Designing a nanobody against the protease Prp

The target was Prp, a ribosomal processing cysteine protease from an Acholeplasmataceae bacterium. Its site comprised a helical surface, a neighbouring strand and flanking loops.

Target sequence: MITYKQSFNQKNLESITISGHALFAPYGEDIVCAAVSTAVIMTINAIEKLNEKENIKVDLKEGYVKITVSKLTEVVRGLLENLIYSLDDIKSQFPKYLKEE

Starting nanobody: QVKLQESGGGLVQPGESLTLSCAVSVRISGGFLLGWYRQAPGKQREMVASIISESLGVYLDSVKGRFTVSRDNTKNTVKLQMNSLKPEDTAIYYCNALDFSGGSIDSYWGQGTQVTVSS

Folding the sequences together gives this model.
């Protein structure tokens, strides 16, 4: 079971937390773990490619990631909202394996 | 098949530095998650550092400020700079690659390199 949660400060996205066994782990071979891990990493890569990496902080370890917004720009907002959209889509296809808290 | 080769381990004194290097047998792209893990005798393997983009690294709390992970996609290498080494850092260090570039996730391990920090 993988879970994700958004946190807001006065309607502004403050952070996204994603947790579950085998996330970002060498033994996470199931399709849901793989899809979620890929979505997170692609989002972080896009933020860096667009020169916005200073506007987020990433805490990542086995089974866990938290992306914290330090400056909410339109690039950071759009890419993090797209991450949530992607997680919502995976949840709709695999509701036994992924849920929003 | 991707192969990983670690190098740069050894015996050092406390406070000294080592650079670990990991050669990857195929071209590294932005679709790779590269990390360093370590395992001390009698302990579970733990993630030490992962480079999660071209330049953004994440670190185990006990090594933050002392260790730096980096990657060179043109040389197909990832490095771990280990400064201010402590006896607690003694372990076998493993390179790991998760390859997302082919539309699936494939996981690869090196054989490990020993780092020993004597007292």
């Amino acid at each position: 079971m993988i879970t994700y949660k958004q946190s807001f400060n006065q309607k502004n996205l403050e952070s996204i937390t994603i947790s579950g066994h085998a996330l970002f782990a060498p033994y996470g071979e199931d399709i849901v773990c793989a899809a979620v891990s890929t979505a997170v990493i692609m989002t972080i890569n896009a933020i860096e490619k667009l020169n916005e990496k200073e506007n987020i902080k990433v805490d990542l370890k086995e089974g866990y990631v938290k992306i914290t917004v330090s400056k909410l720009t339109e690039v950071v907002r759009g890419l993090l909202e797209n991450l949530i959209y992607s997680l919502d889509d995976i949840k709709s296809q695999f509701p036994k394996y992924l849920k929003e808290e | 098949q991707v192969k990983l080769q670690e190098s740069g381990g050894g015996l050092v004194q406390p406070g000294e530095s080592l650079t670990l290097s990991c050669a990857v047998s195929v071209r590294i792209s932005g679709g790779f998650l590269l990390g360093w893990y370590r395992q001390a005798p009698g302990k579970q393997r733990e993630m030490v550092a992962s480079i999660i983009s071209e330049s953004l690294g994440v670190y185990l709390d006990s090594v933050k400020g002392r260790f730096t992970v980096s990657r060179d996609n043109t040389k197909n290498t990832v490095k771990l700079q280990m400064n201010s080494l402590k006896p607690e850092d003694t372990a076998i260090y493993y390179c790991n690659a998760l390859d997302f570039s082919g539309g699936s996730i494939d996981s690869y391990w090196g054989q490990g390199t020993q780092v020993t920090v004597s007292s």

All structures and binding effects here were computed, not measured in a laboratory. Numbering runs sequentially along each chain rather than following an antibody scheme, and residues belong to the nanobody unless labelled as the target's. Each mutant was made from, and compared with, the current lead, initially the starting nanobody.

1. The first mutant combined I52Q and I105Y. I52, in CDR2, had rested against target I44 and V58, and I105, in CDR3, against target A34. The predicted effect was negative, and the mutant could not be placed reliably. Glutamine may have been too polar for its hydrophobic surroundings, or tyrosine too large.

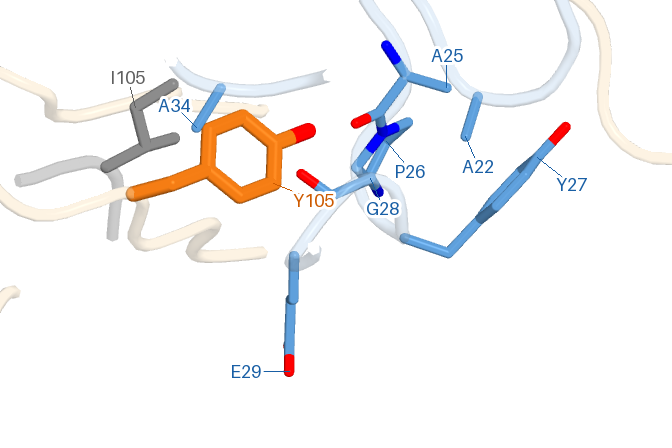
I105Y on the earlier pose near target P26, G28 and A34, with the old side chain gray, the new one orange and target residues blue. Throughout, dashed lines are the polar contacts of just the one model drawn; the text goes by what most predictions agree on, which may be fewer bonds.

2. N96Q and S107G altered CDR3, where N96 grazed target P26 and S107 leaned on it. The predicted effect was neutral, so the current lead stayed. Both new residues only brushed P26. Elsewhere, a new salt bridge from E54 to target K49 may have offset S53's lost packing.

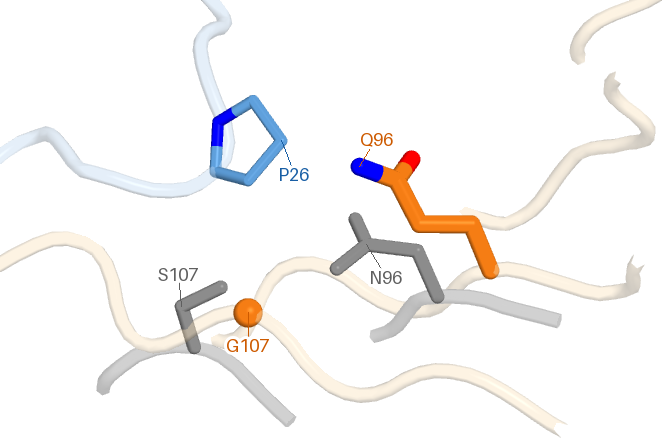
S107G and N96Q beside target P26.

3. L33V and S53G shortened side chains. L33, in CDR1, had touched target I41, while S53, in CDR2, lay against target N45 and hydrogen-bonded to target E48. This pair had a negative predicted effect, leaving the binding mode uncertain. Losing the serine hydroxyl or the leucine's reach could explain it.

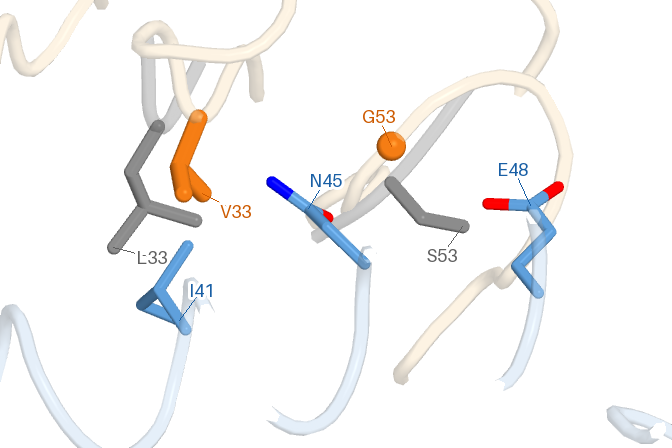
S53G and L33V with target I41, N45 and E48.

4. S53L replaced the same hydrogen-bonding serine, while N96S changed the residue grazing target P26. The predicted effect was negative, with no dependable pose. Because N96 contributed little contact, the likelier cause was a greasy leucine among polar partners.

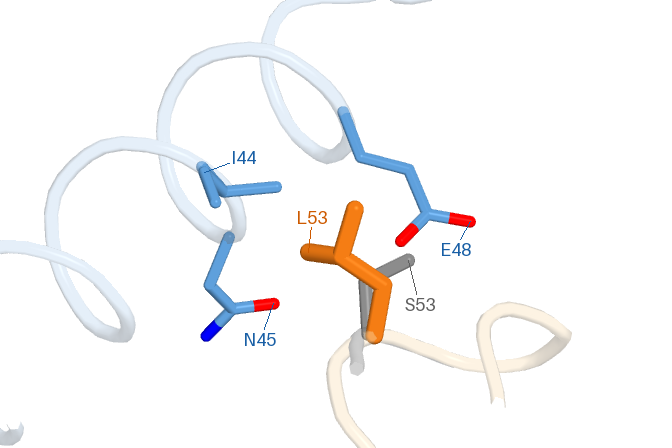
S53L with target I44, N45 and E48.

5. N96L accompanied V58I, in CDR2, where the nanobody's valine had met the target's own V58 and L60. Modest as these mutations looked, their predicted effect was negative. No trustworthy complex emerged to show which was responsible.

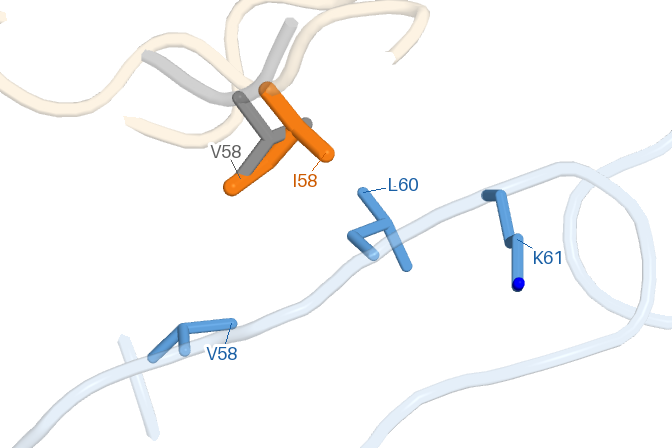
V58I with target V58, L60 and K61.

6. S53K and L56R put positive charges in CDR2, replacing the serine bonded to target E48 and a leucine resting on target V58. The predicted effect proved negative, and the pose was unresolved. Despite the nearby glutamate, lysine may not have fitted, or arginine may have been repelled by target K53.

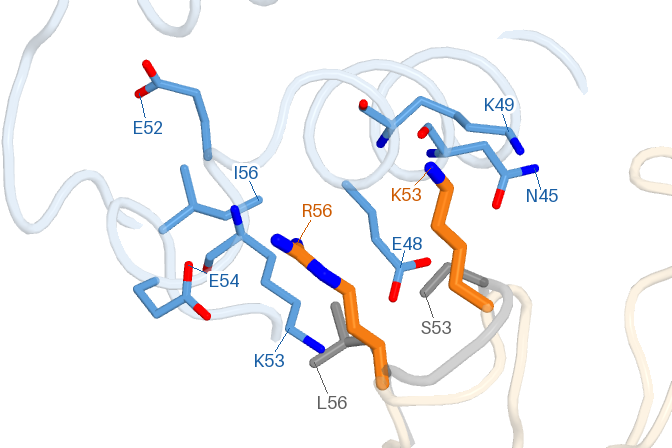
S53K and L56R on the earlier pose near target N45, E48 and K53.

7. G31M changed a CDR1 glycine without steady contact, and F100P a CDR3 phenylalanine lying on target S37. The predicted effect was positive, making this the current lead. M31 settled against target T38, I41 and M42, while P100 touched target S37 and I41 and made a backbone hydrogen bond to target T38. S53 also gained a bond to target N45. Methionine probably covered exposed hydrophobic surface, and proline may have steadied the loop, though neither was tested alone.

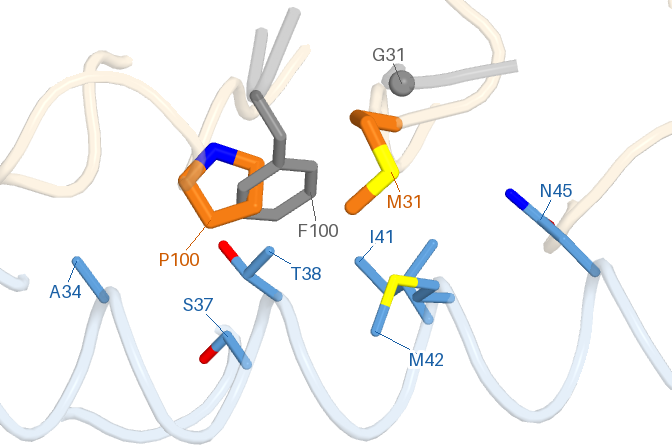
F100P and G31M with target S37, T38, I41 and M42.

8. P100W and I105F brought aromatic rings into CDR3. P100 had held the contacts just described, while I105 now nestled against target G28, C33 and A34, sharing a backbone hydrogen bond with G28. The mutant had a negative predicted effect and no convincing placement. Either ring may have crowded the helix.

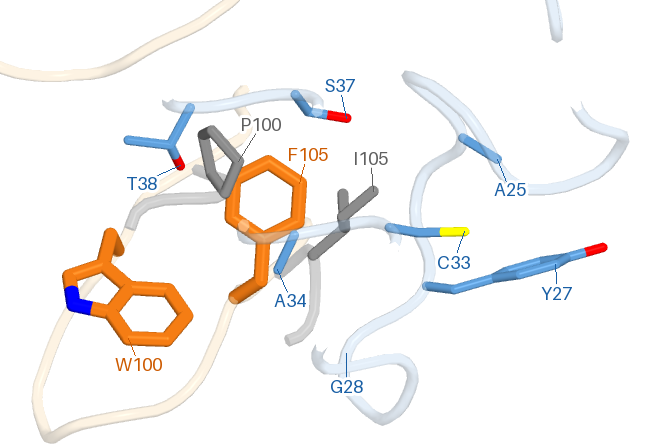
I105F and P100W with target G28, C33, A34, S37 and T38.

9. Next came L33F, S53Y and G103L. L33 now touched target F24 and L60, S53 bonded to target N45 and E48, and G103, in CDR3, skimmed target E29, D30, I31 and A34. The predicted effect was strongly negative, and no credible pose remained. Added bulk at the closely engaged positions 33 and 53 was a plausible cause.

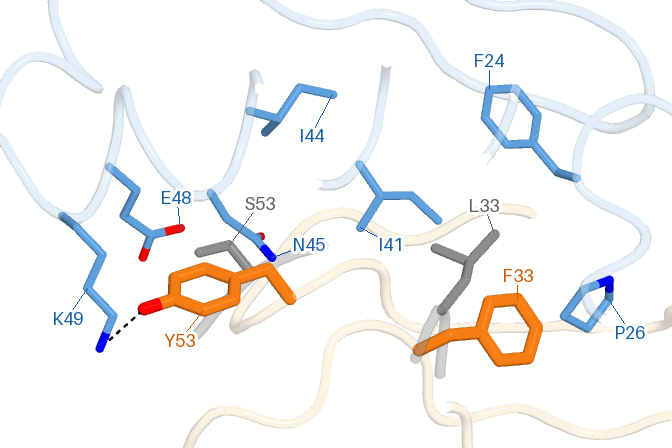
S53Y and L33F with target F24, I41, N45 and E48.

10. L56I changed the leucine on target V58, and S104K a CDR3 serine against target E29. With a positive predicted effect, both entered the current lead. I56 touched target K53 as well as V58, framework Y37 gained a hydrogen bond to target E62, and P100 added packing against target T38. K104 stayed against target E29 without a salt bridge, although the opposite charges may have helped.

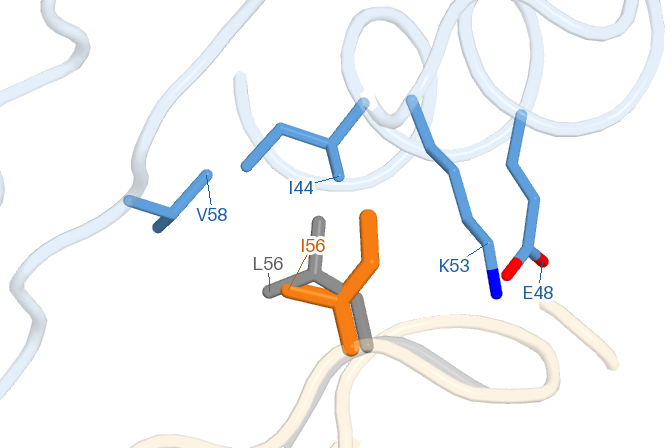
L56I with target E48, K53 and V58.

11. G103F and S107F replaced the glycine skimming the target around I31 and the serine on target P26. Here the predicted effect was negative. F103 formed a backbone hydrogen bond with target I31, and F107 covered target A25 and P26, but L98 lost those same partners and L33 lost target F24. The ring at 107 may have displaced useful packing.

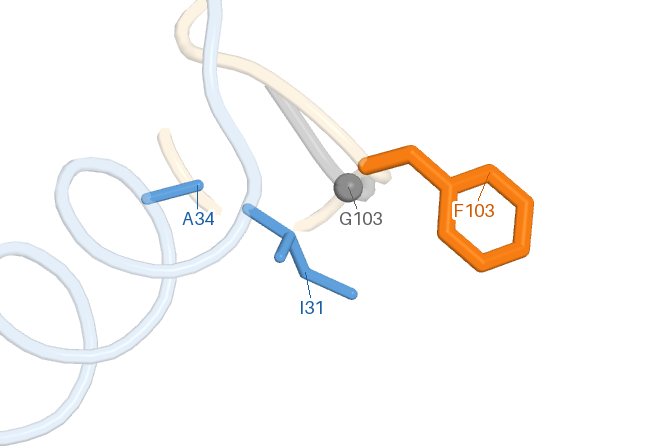
G103F with target I31 and A34.

12. S53D and V58R introduced charges where serine had bonded to target N45 and E48 and valine had met target V58 and L60. A strongly negative predicted effect followed, without a reliable pose. Aspartate may have repelled target E48, and arginine was probably ill suited to the hydrophobic strand.

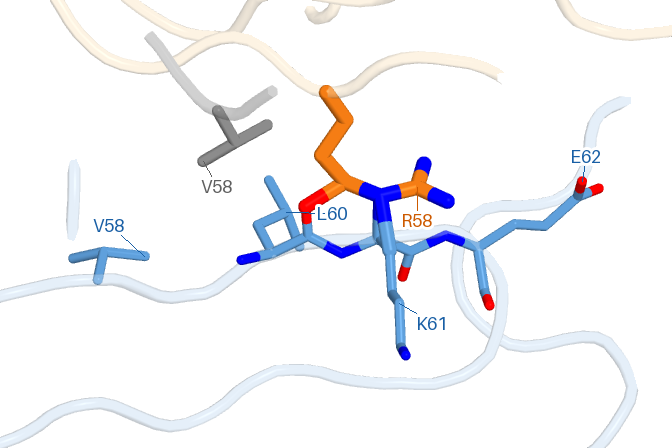
V58R with target V58, L60, K61 and E62.

13. P100F restored phenylalanine in place of the proline on target S37 and T38, and S107P replaced the serine on target P26. The predicted effect was neutral, and neither was kept. F100 touched target S37, T38 and I41 without the backbone bond, while P107 retained target P26. M31 lost target T38 and I41, suggesting that positions 31 and 100 competed for the same surface.

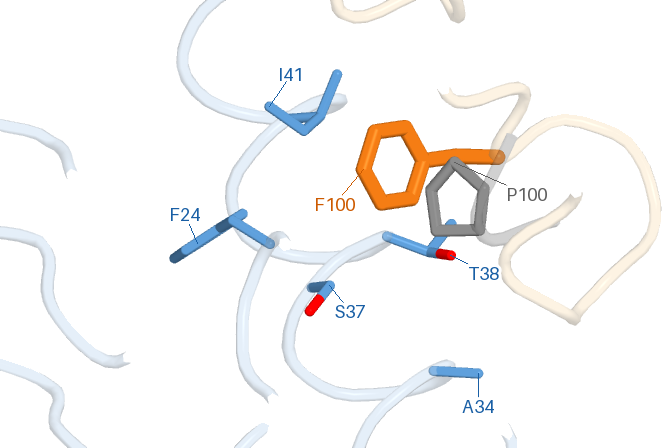
P100F with target S37, T38 and I41.

14. G103D changed the lightly engaged glycine, and I105V trimmed the isoleucine against target G28, C33 and A34. Their predicted effect was negligible, leaving the current lead in place. D103 made a backbone bond with target I31, and V105 preserved isoleucine's contacts, so a smaller branched residue apparently sufficed.

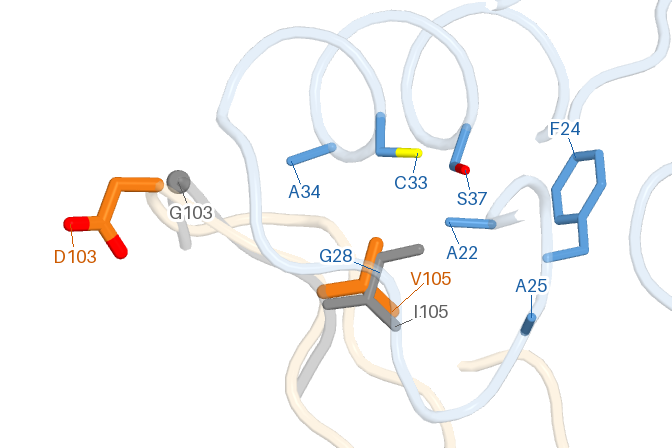
I105V and G103D with target G28, C33 and A34.

15. G30S, F32W and G103Y came together. In CDR1, G30 had only brushed target I41 and N45 and F32 lacked steady contact, while G103 still skimmed the target around I31. The predicted effect was positive, and all three were carried forward. Contacts at 30 and 32 were unchanged. Y103 made the backbone bond with target I31, but so had phenylalanine and aspartate, so the contacts did not explain the gain.

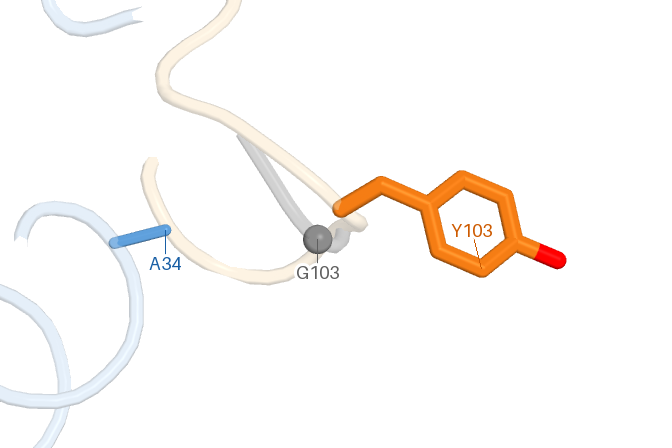
G103Y beside target A34.

16. S101K replaced a CDR3 serine grazing target T38, and I105L the isoleucine against target G28, C33 and A34. For this pair, the predicted effect was negative. K101 remained peripheral, while L105 shifted to target A34 and S37, giving up the backbone bond with target G28. L98 also lost target P26, outweighing, perhaps, a new salt bridge from R45 to target E62. Position 105 seemed to prefer branching next to the backbone, as in isoleucine and valine.

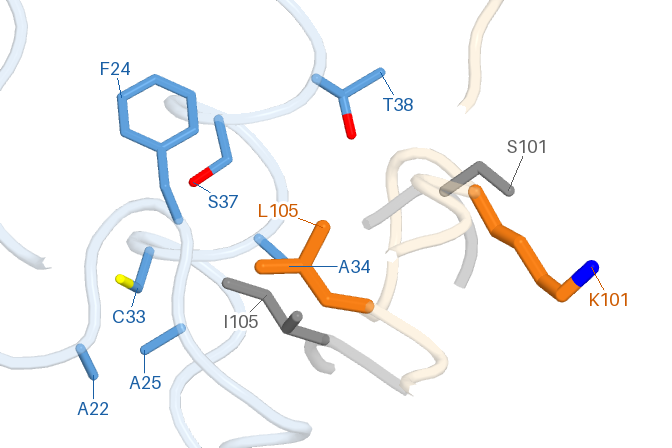
I105L and S101K with target C33, A34, S37 and T38.

17. I52W enlarged the residue now against target I44 and L60, and S53T added a methyl group to the serine bonded to target N45 and E48. The predicted effect was strongly negative, and the complex could not be modelled with confidence. Tryptophan probably overfilled the space, leaving threonine's own effect unclear.

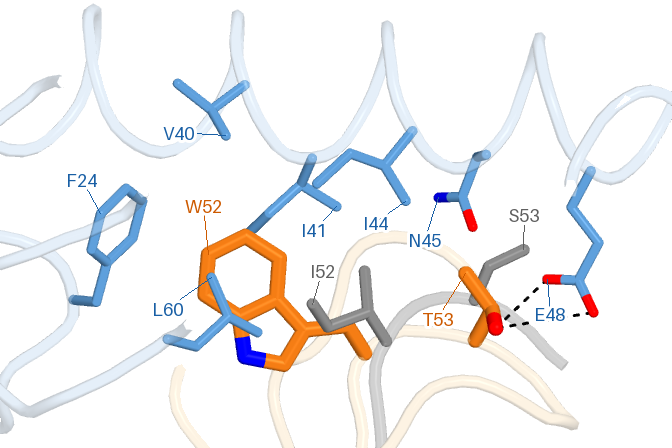
I52W and S53T with target I44, N45, E48 and L60.

18. S53R replaced that serine again, while L98V shortened the CDR3 leucine spanning target F24, A25 and P26. The result was a strongly negative predicted effect and an uncertain pose. Arginine may have been too long for the serine's niche, and valine too short to reach the target loop.

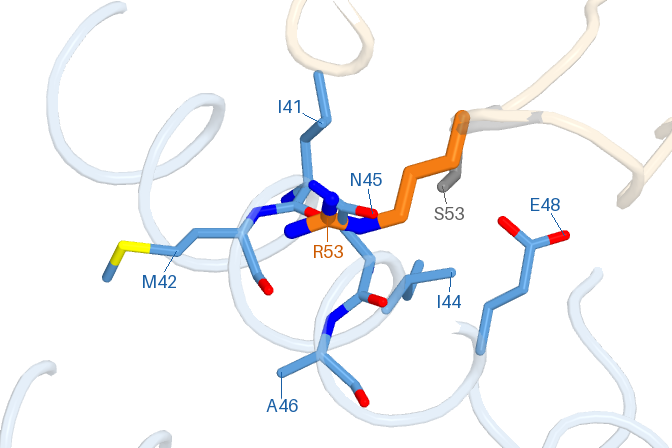
S53R on the earlier pose near target I44, N45 and E48.

19. S50P changed a CDR2 serine with no steady contact, and S107A the serine on target P26. The predicted effect was positive, so this became the current lead. P50 and L33 both gained contact with target L60, A107 kept target P26, S30 made a backbone bond to target N45, and S53 regained packing on target E48. Small nonpolar side chains probably suited these hydrophobic partners, though their contributions were not separated.

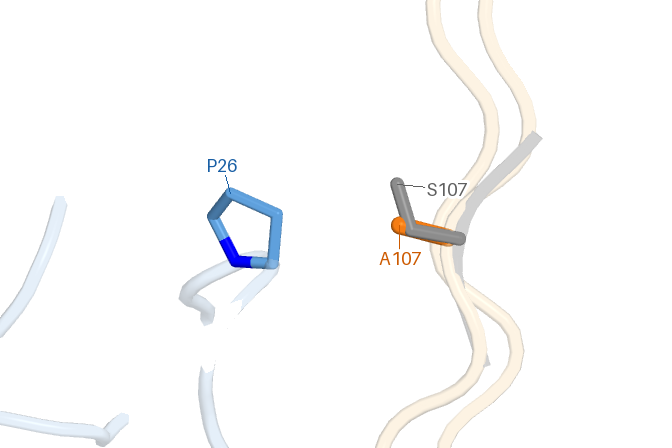
S107A beside target P26.

Mutant 19 was the best design overall, with a confidently modelled interface and a large positive predicted effect relative to the start. It carried G30S, G31M, F32W, S50P, L56I, F100P, G103Y, S104K and S107A.

Final nanobody: QVKLQESGGGLVQPGESLTLSCAVSVRISSMWLLGWYRQAPGKQREMVAPIISESIGVYLDSVKGRFTVSRDNTKNTVKLQMNSLKPEDTAIYYCNALDPSGYKIDAYWGQGTQVTVSS

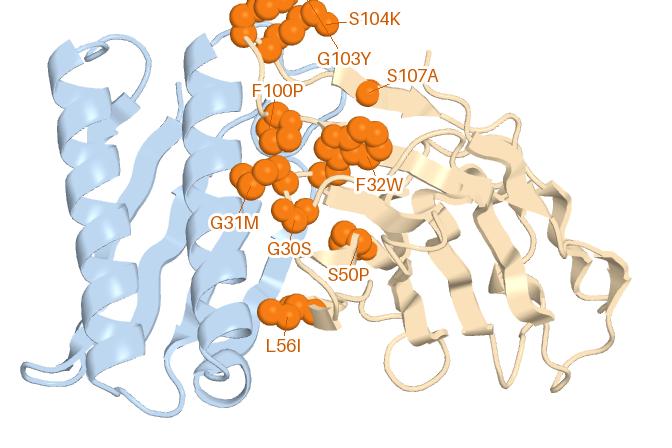
The final complex, with the target pale blue, the nanobody pale orange and side chains differing from the start as orange spheres.

The predictions favored closely fitting hydrophobic side chains around a small polar anchor. M31 and P100 covered the target helix around T38 and I41, while L33, P50, I52, I56 and V58 served the patch around target F24, I44, V58 and L60. The anchor was S53, bonded to target N45, with E54 and S55 bonded to target E48. Every mutant replacing S53 had a negative predicted effect, although each carried other mutations too.

In CDR3, the predictions favored leucine at 98, isoleucine or valine at 105, and a small residue at 107, with room for tyrosine at 103 and lysine at 104. They argued against large aromatics at 33, 52, 105 and 107, arginine at 56 or 58, and any new contact that displaced existing packing.